A lone proline sits at the start of a helix in this site on UPF0342 protein BK133_09445, a mostly helical surface with several acidic side chains.

The target sequence: MNIHDKAYELAKALKESEEANLLKLAKEAAQADAEAKSMLDDFRERQAFLQQKMMAGEEPSAEDMEKMNKLYETISANPLIGKLLDAERRFAVVFEDVNRIISDVLKSIVD

The starting antibody Fv: VH: EVTLKESGPALVKPTQTLTLTCTFSGFSLSTSGMGVGWIRQPPGKALEWLANIFWKGGTSYNPSLKNRLTISKDTSKNQVVLTMTNMDPVDTATYYCARTKNSIFLVWGQGTMVTVSS VL: DIQMTQSPSSLSASVGDRVTITCLASEDISNYLAWYQQKPGKAPKLLIYAADKLESGVPSRFSGSGSGTDYTLTISSLQPEDFATYYCQQLYTDPYTFGGGTKVEIK

Here is the predicted structure of the unmutated complex.
């Protein structure tokens, strides 16, 4: 049994999962709608600003986090973005389950 | 205070192109989340959405009219322009512009009546 | 396209009456619905957004309810200034279609 072959099979299974397909469709729908795309671009710009600030060694202020939370609430009211965010959450659950299975193997060896 | 005002011809002949200008104040179309839309209402009939333009310049059009409509903006002048080609008597209506957010029409202009007749 | 069916098309009611207007969407619009009031010769005015949220400055006698395909505007105690035509609009997907309108006349 080749571990690397099984890892590629797992990656293929994740890529072909129902959750990944729904996420892809939701992303495409939001990108095709002018208002939704504009909101997503604004959200991504704000995320990038905070990420650059953290990479420069600065902690996000309470004001920064409040603005981000309010922006998130605003964009989630758009139906296409709401569907995208839900699809992202569902896929994240699948991905975290896979990570837990792999991590449990490590714990059984090291423990 | 947010206000919008429509301007353009009151009378248009069939086949001509209609150009309407929405001049607004109290907000900037460059501000994130802002949009301006156009809606029409034939006399005694229901409202019909025509087009929106958003702060990043993206547009959306009513698919039944898409080949006849163009929406553009001049953010420095606080103006949005709608053109509609090949006018027909069935296009006789009051035309409104409105400030939009999440496609909700929050504040409307007073409207301008456009009659399409020979 | 999502079709919006409004009922009734017109009604007459007395001051103080409870008035209910319904809007039926041809498919689930997940509360992406607005209600507008239009008085004769005037532009429409937003009353309700997100199916049940009252716009600032709108009297509390107006309320919205519903989910899925079925939505309702209620005026709890009709006032003389409520004489108008009311429209629903779905905001779920373009084209953002309006209902046919409900004309409310005061007896």
């Amino acid at each position: 049994m080749n571990i690397h072959d099984k890892a590629y099979e797992l990656a293929k299974a994740l890529k072909e999962s129902e959750e990944a397909n729904l996420l892809k469709l939701a992303k495409e729908a939001a990108q095709a709608d002018a208002e939704a795309k504009s909101m997503l671009d604004d959200f991504r710009e704000r995320q990038a600003f905070l990420q650059q600030k953290m990479m420069a060694g600065e902690e996000p202020s309470a004001e920064d986090m409040e603005k981000m939370n309010k922006l998130y609430e605003t964009i989630s009211a758009n139906p296409l973005i709401g569907k995208l965010l839900d699809a992202e959450r569902r896929f994240a659950v699948v991905f975290e389950d896979v990570n837990r299975i792999i991590s449990d193997v490590l714990k059984s060896i090291v423990d | 205070e947010v206000t919008l005002k429509e301007s353009g011809p009151a009378l248009v002949k069939p086949t001509q192109t209609l150009t309407l200008t929405c001049t607004f104040s109290g907000f900037s179309l460059s501000t994130s989340g802002m949009g301006v839309g156009w809606i029409r209402q034939p006399p005694g009939k229901a409202l019909e959405w025509l087009a929106n333009i958003f702060w990043k310049g993206g547009t959306s059009y009513n698919p039944s009219l898409k080949n006849r409509l163009t929406i553009s903006k001049d953010t420095s002048k606080n103006q949005v322009v709608l053109t509609m080609t090949n006018m027909d008597p069935v296009d006789t209506a009051t035309y409104y512009c409105a400030r939009t957010k999440n496609s909700i029409f929050l504040v409307w202009g007073q409207g301008t009546m456009v009659t399409v007749s020979s | 396209d999502i079709q919006m069916t409004q009922s009734p098309s017109s009604l007459s009611a007395s001051v103080g009456d409870r008035v209910t207007i319904t809007c039926l969407a041809s498919e689930d619009i997940s509360n992406y619905l607005a209600w507008y009031q239009q008085k004769p010769g005037k532009a429409p005015k937003l009353l309700i957004y997100a199916a049940d949220k009252l716009e600032s400055g709108v009297p509390s006698r107006f309320s919205g309810s519903g989910s899925g395909t079925d939505y309702t505007l209620t005026i709890s105690s009709l006032q003389p200034e409520d004489f108008a035509t009311y429209y629903c609009q779905q905001l779920y997907t373009d084209p953002y279609t309006f209902g046919g309108g409900t004309k409310v006349e005061i007896k």

All structures and binding effects described here were computed, and would need confirming by experiment. Residues are numbered sequentially along each chain. Each mutant was compared with the parent sequence, meaning the best design up to that point. The starting Fv could not be placed on the target with confidence.

Asparagine in place of heavy-chain Gly58, in CDR-H2, reduced predicted binding. Neither version had a reliable pose, so contacts could not explain the loss. Glycine stayed.

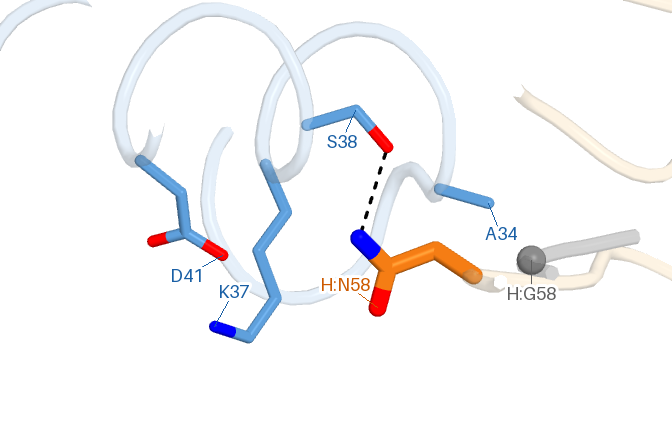
Asparagine (orange) in place of heavy-chain Gly58 (gray), with target Ala34, Lys37, Ser38 and Asp41 in blue. In every panel, a dashed line is a polar contact in that particular model; the text follows the consensus of the predictions, so the two can differ.

Tyrosine in place of light-chain Leu91, in CDR-L3, improved predicted binding and entered the parent sequence. The Fv now took a defined position, with the tyrosine grazing target Pro79. Aromatic rings often pair well with proline, although so light a contact may not account for the whole gain.

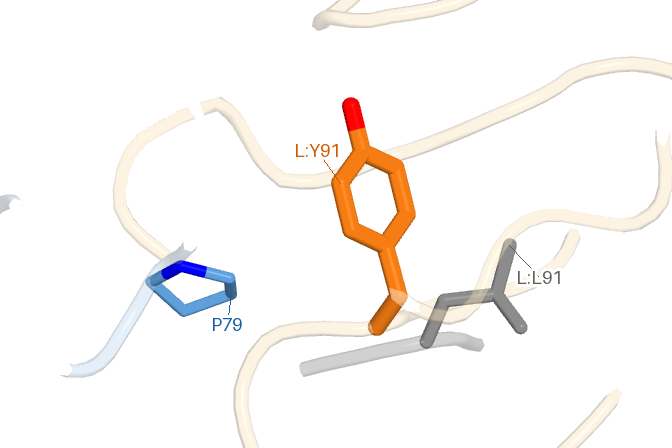
Tyrosine in place of light-chain Leu91, with target Pro79.

With lysine in place of the neighbouring light-chain Tyr92, predicted binding was essentially unchanged. The tyrosine had lain against target Lys83 and hydrogen-bonded to it, whereas lysine only brushed Pro79. The Lys83 contacts therefore seemed dispensable, but the parent sequence kept tyrosine.

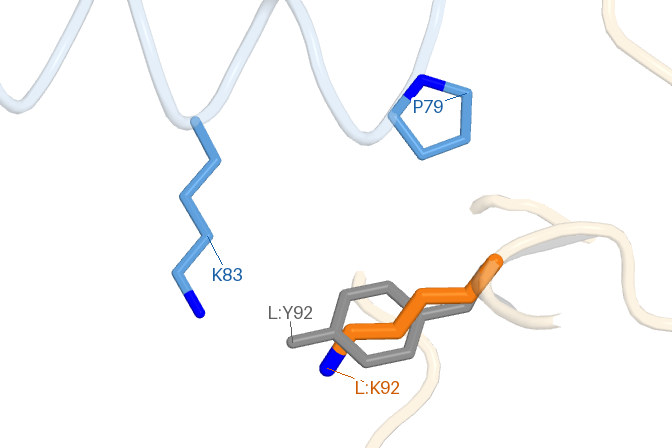
Lysine in place of light-chain Tyr92, with target Pro79 and Lys83.

Histidine in place of heavy-chain Ser103, in CDR-H3, sharply reduced predicted binding. Serine had just reached target Glu35, and the mutant no longer settled into a reliable pose. The ring may have been too bulky for this part of the loop, and it was dropped.

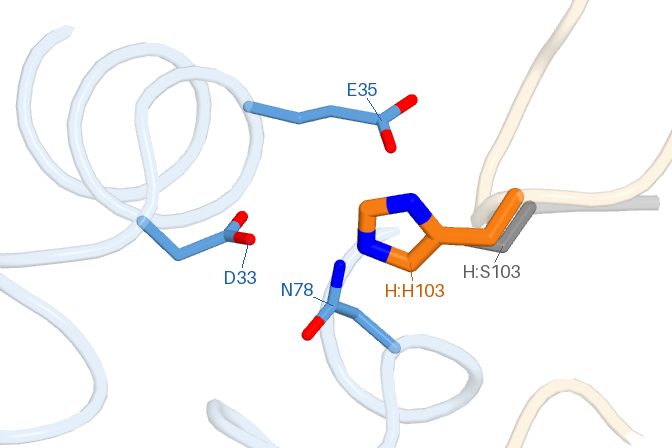
Histidine in place of heavy-chain Ser103, with target Asp33, Glu35 and Asn78.

The mutant with isoleucine in place of heavy-chain Asn102 had greatly reduced predicted binding. This CDR-H3 asparagine had rested against target Ala77 and Asn78, hydrogen-bonded to Asn78 and the Thr74 backbone, and bonded to Glu35 through its own backbone. With isoleucine the complex became uncertain, probably because a hydrocarbon side chain cannot replace the amide's hydrogen bonds. Asparagine was retained.

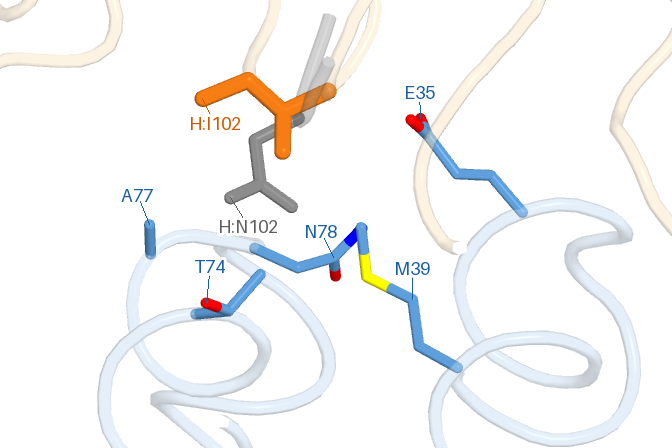
Isoleucine in place of heavy-chain Asn102, with target Glu35, Met39, Thr74, Ala77 and Asn78.

Asparagine in place of heavy-chain Ser60, in CDR-H2, improved predicted binding and was carried forward. Serine had made no lasting contact, while asparagine hydrogen-bonded to target Asp33 and the Ala34 backbone. The longer side chain apparently spanned a gap that serine could not.

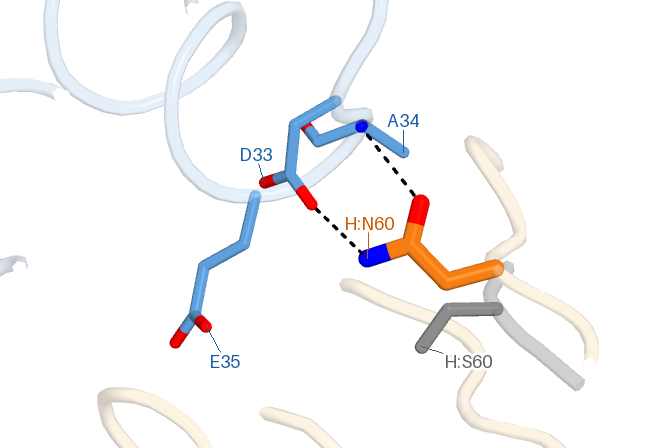
Asparagine in place of heavy-chain Ser60, with target Asp33, Ala34 and Glu35.

With lysine in place of light-chain Asp94, in CDR-L3, predicted binding improved. Aspartate had lacked a consistent partner, but lysine formed a salt bridge with target Asp33, suggesting that the charge reversal suited this acidic loop residue. The hydrogen bond from heavy-chain Asn102 to the target Thr74 backbone, which came and went between models, also returned. Lysine joined the parent sequence.

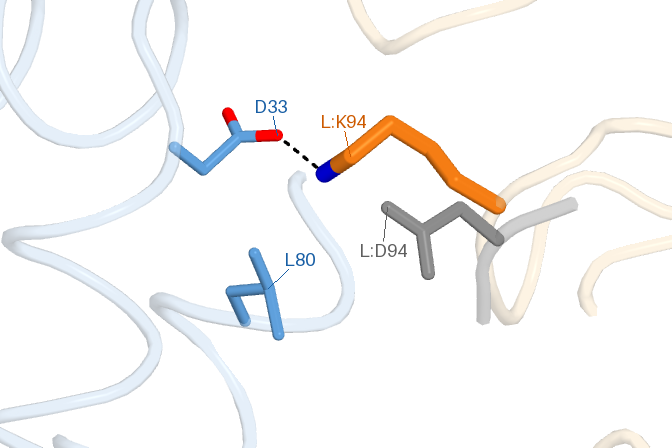
Lysine in place of light-chain Asp94, with target Asp33 and Leu80.

Histidine in place of heavy-chain Phe54, in CDR-H2, reduced predicted binding and was set aside. Both rings sat against target Ala34 and Glu35, so the contacts alone did not separate them. The smaller, more polar imidazole may have covered that surface less well.

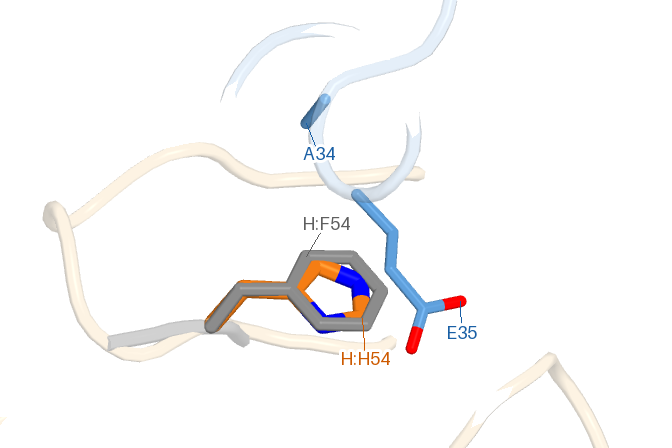
Histidine in place of heavy-chain Phe54, with target Ala34 and Glu35.

In CDR-H1, arginine in place of heavy-chain Ser32 reduced predicted binding. Serine's hydrogen bond to target Asp42 gave way to a salt bridge and packing with the same residue. These seemingly favorable contacts did not explain the result, though confining a long, flexible side chain may have carried a cost. Serine remained.

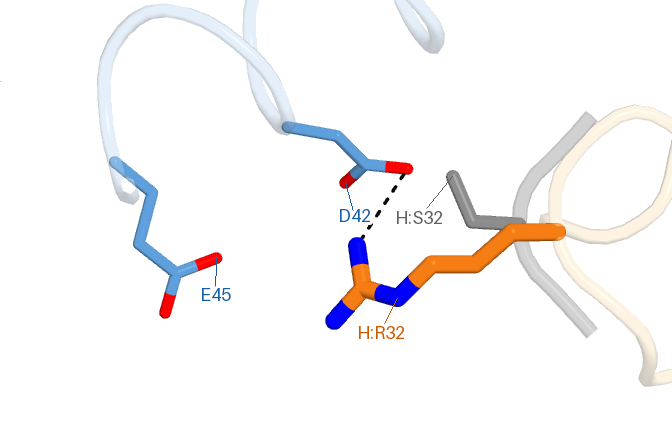
Arginine in place of heavy-chain Ser32, with target Asp42 and Glu45.

Threonine in place of heavy-chain Gly58 left predicted binding much reduced. Glycine had skimmed target Ala34. Threonine gained a hydrogen bond to target Ser38, but heavy-chain Lys56 lost its salt bridge to target Glu45. Together with the asparagine mutant, this suggested that CDR-H2 depended on the small size or backbone freedom of glycine, which was kept.

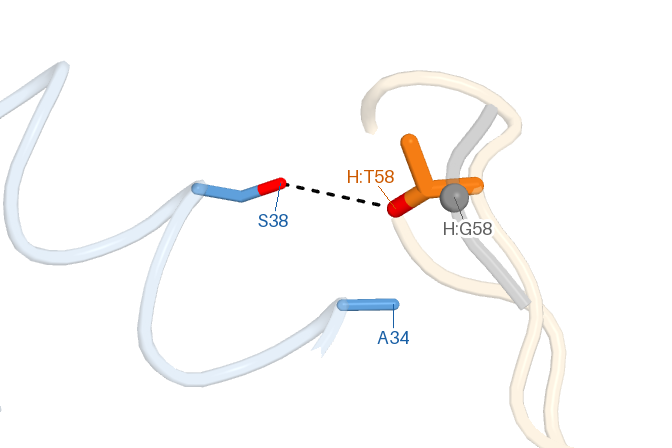
Threonine in place of heavy-chain Gly58, with target Ala34 and Ser38.

Asparagine in place of heavy-chain Lys56, in the same loop, strongly reduced predicted binding. Lysine had lain along target Ser38 and formed salt bridges with Asp42 and Glu45. Asparagine offered only a hydrogen bond to Ser38, and heavy-chain Trp55 lost its packing against target Asp42. Both reach and positive charge probably mattered on this acidic helix face, and lysine stayed.

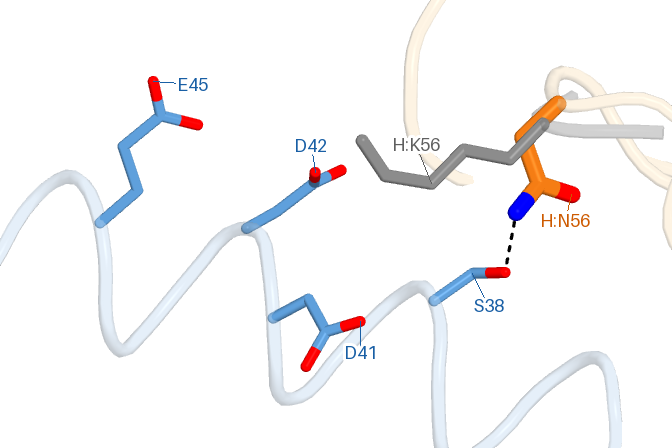
Asparagine in place of heavy-chain Lys56, with target Ser38, Asp41, Asp42 and Glu45.

For asparagine in place of heavy-chain Phe54, predicted binding was greatly reduced. Ring packing against target Ala34 and Glu35 was exchanged for hydrogen bonds to Ser38 and the Ala34 backbone, while light-chain Tyr32 gained contact with target Asn78. Polar bonds appeared to be a poor substitute for a broad aromatic face, and the replacement was discarded.

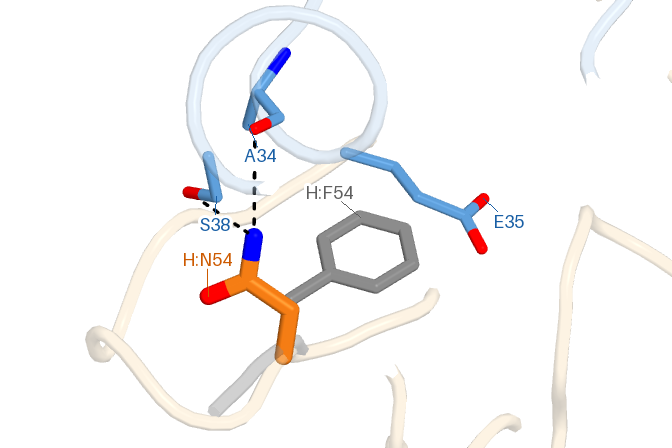
Asparagine in place of heavy-chain Phe54, with target Ala34, Glu35 and Ser38.

Glycine in place of heavy-chain Ser103 improved predicted binding and became part of the parent sequence. By this stage serine hydrogen-bonded to target Glu35 through both backbone and side chain, whereas glycine hardly met it. Heavy-chain Lys56 also lost its salt bridge to target Glu45, but heavy-chain Lys101 now packed against target Met39. Removing the side chain may have let CDR-H3 settle more comfortably, which would also fit the result with bulky histidine.

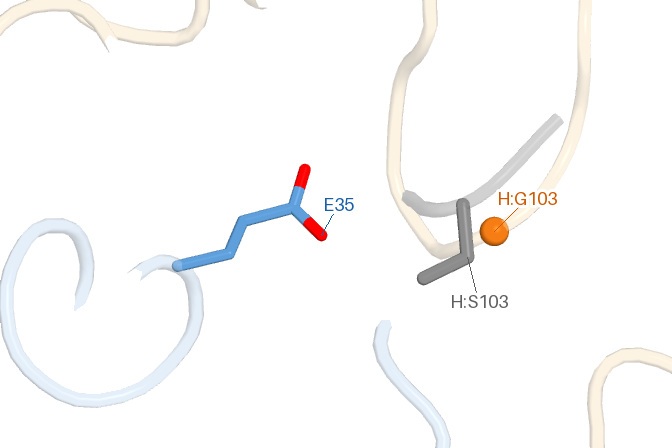
Glycine in place of heavy-chain Ser103, with target Glu35.

Proline in place of heavy-chain Trp55, in CDR-H2, reduced predicted binding and was not adopted. Tryptophan had covered target Ser38 and Met39 and hydrogen-bonded to Asp42, while proline made no persistent contact. Heavy-chain Ser32 and Asn60 lost their respective hydrogen bonds to target Asp42 and the Ala34 backbone, and heavy-chain Lys56 came away from target Ser38. Proline may thus have reshaped the loop as well as removing the indole.

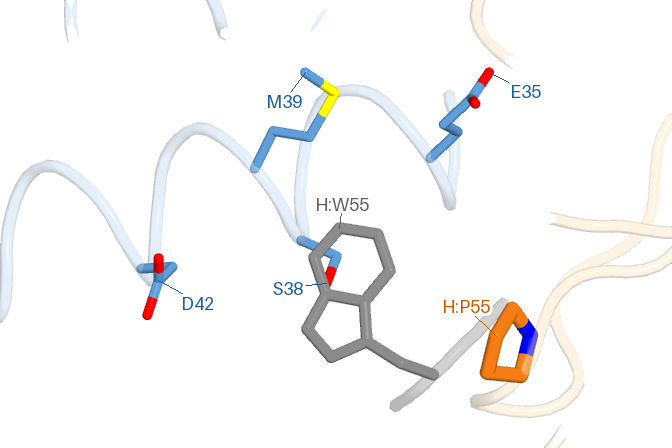
Proline in place of heavy-chain Trp55, with target Glu35, Ser38, Met39 and Asp42.

Tyrosine in place of heavy-chain Phe54 left predicted binding about the same. It preserved the packing against target Ala34 and Glu35, although heavy-chain Asn60 lost its bond to the target Ala34 backbone. A six-membered aromatic ring seemed to be what counted, with no net benefit from the hydroxyl. Phenylalanine was retained.

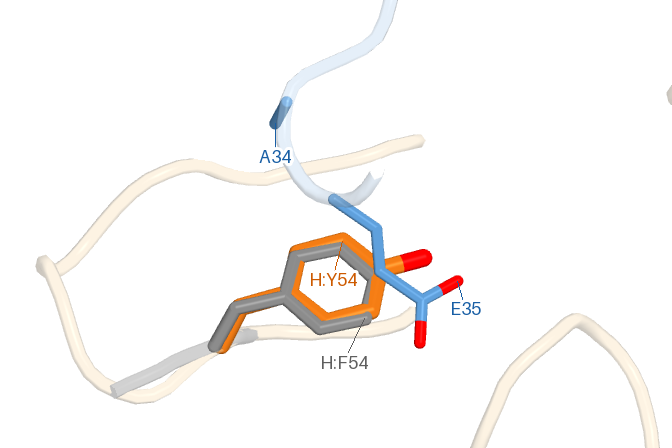
Tyrosine in place of heavy-chain Phe54, with target Ala34 and Glu35.

With arginine in place of light-chain Lys94, predicted binding was effectively unchanged. Either residue formed the salt bridge to target Asp33, so the charge probably mattered more than the group carrying it. Heavy-chain Lys56 regained its bridge to target Glu45 without evident benefit, and the parent sequence stood.

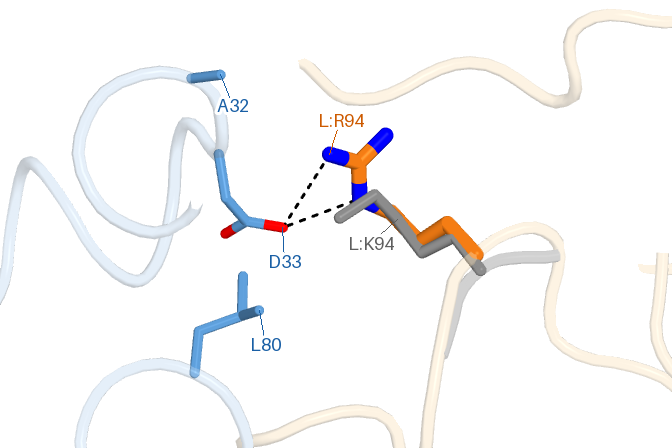
Arginine in place of light-chain Lys94, with target Ala32, Asp33 and Leu80.

The best design combined light-chain Tyr91 and Lys94 with heavy-chain Asn60 and Gly103. Its predicted binding was greatly improved over the start, and its interface was modelled with confidence.

Its sequence: VH: EVTLKESGPALVKPTQTLTLTCTFSGFSLSTSGMGVGWIRQPPGKALEWLANIFWKGGTNYNPSLKNRLTISKDTSKNQVVLTMTNMDPVDTATYYCARTKNGIFLVWGQGTMVTVSS VL: DIQMTQSPSSLSASVGDRVTITCLASEDISNYLAWYQQKPGKAPKLLIYAADKLESGVPSRFSGSGSGTDYTLTISSLQPEDFATYYCQQYYTKPYTFGGGTKVEIK

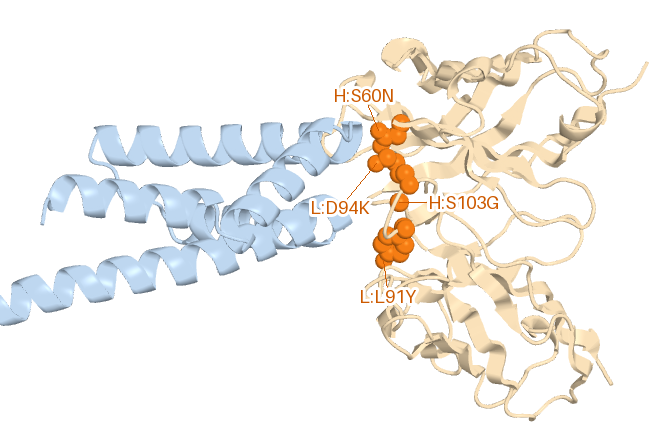
The whole final complex, with the target pale blue, the binder pale orange and the side chains that differ from the start as orange spheres.

Against the target helix bearing Ala34 to Glu45, the predictions favored aromatic surface and a well-placed positive charge from CDR-H2. That meant phenylalanine or tyrosine at heavy-chain position 54 over target Ala34 and Glu35, heavy-chain Trp55 over target Ser38 and Met39, and heavy-chain Lys56 paired with target Asp42. Target Asp33 was best met by asparagine at heavy-chain position 60 and lysine or arginine at light-chain position 94. Around the proline, the models favored the amide of heavy-chain Asn102 at target Asn78 and the ring of light-chain Tyr91 on target Pro79, where light-chain Tyr32 also packed. Light-chain position 92 accepted either tyrosine or lysine.

The predictions also favored keeping some heavy-chain positions small, with glycine at 58 and 103 and serine rather than arginine at 32. In the same chain, they argued against smaller polar residues at 54, proline at 55, a short neutral side chain at 56 and a hydrophobic one at 102. An added hydrogen bond or salt bridge was not enough to improve predicted binding where it came with poorly tolerated bulk or the loss of an aromatic ring.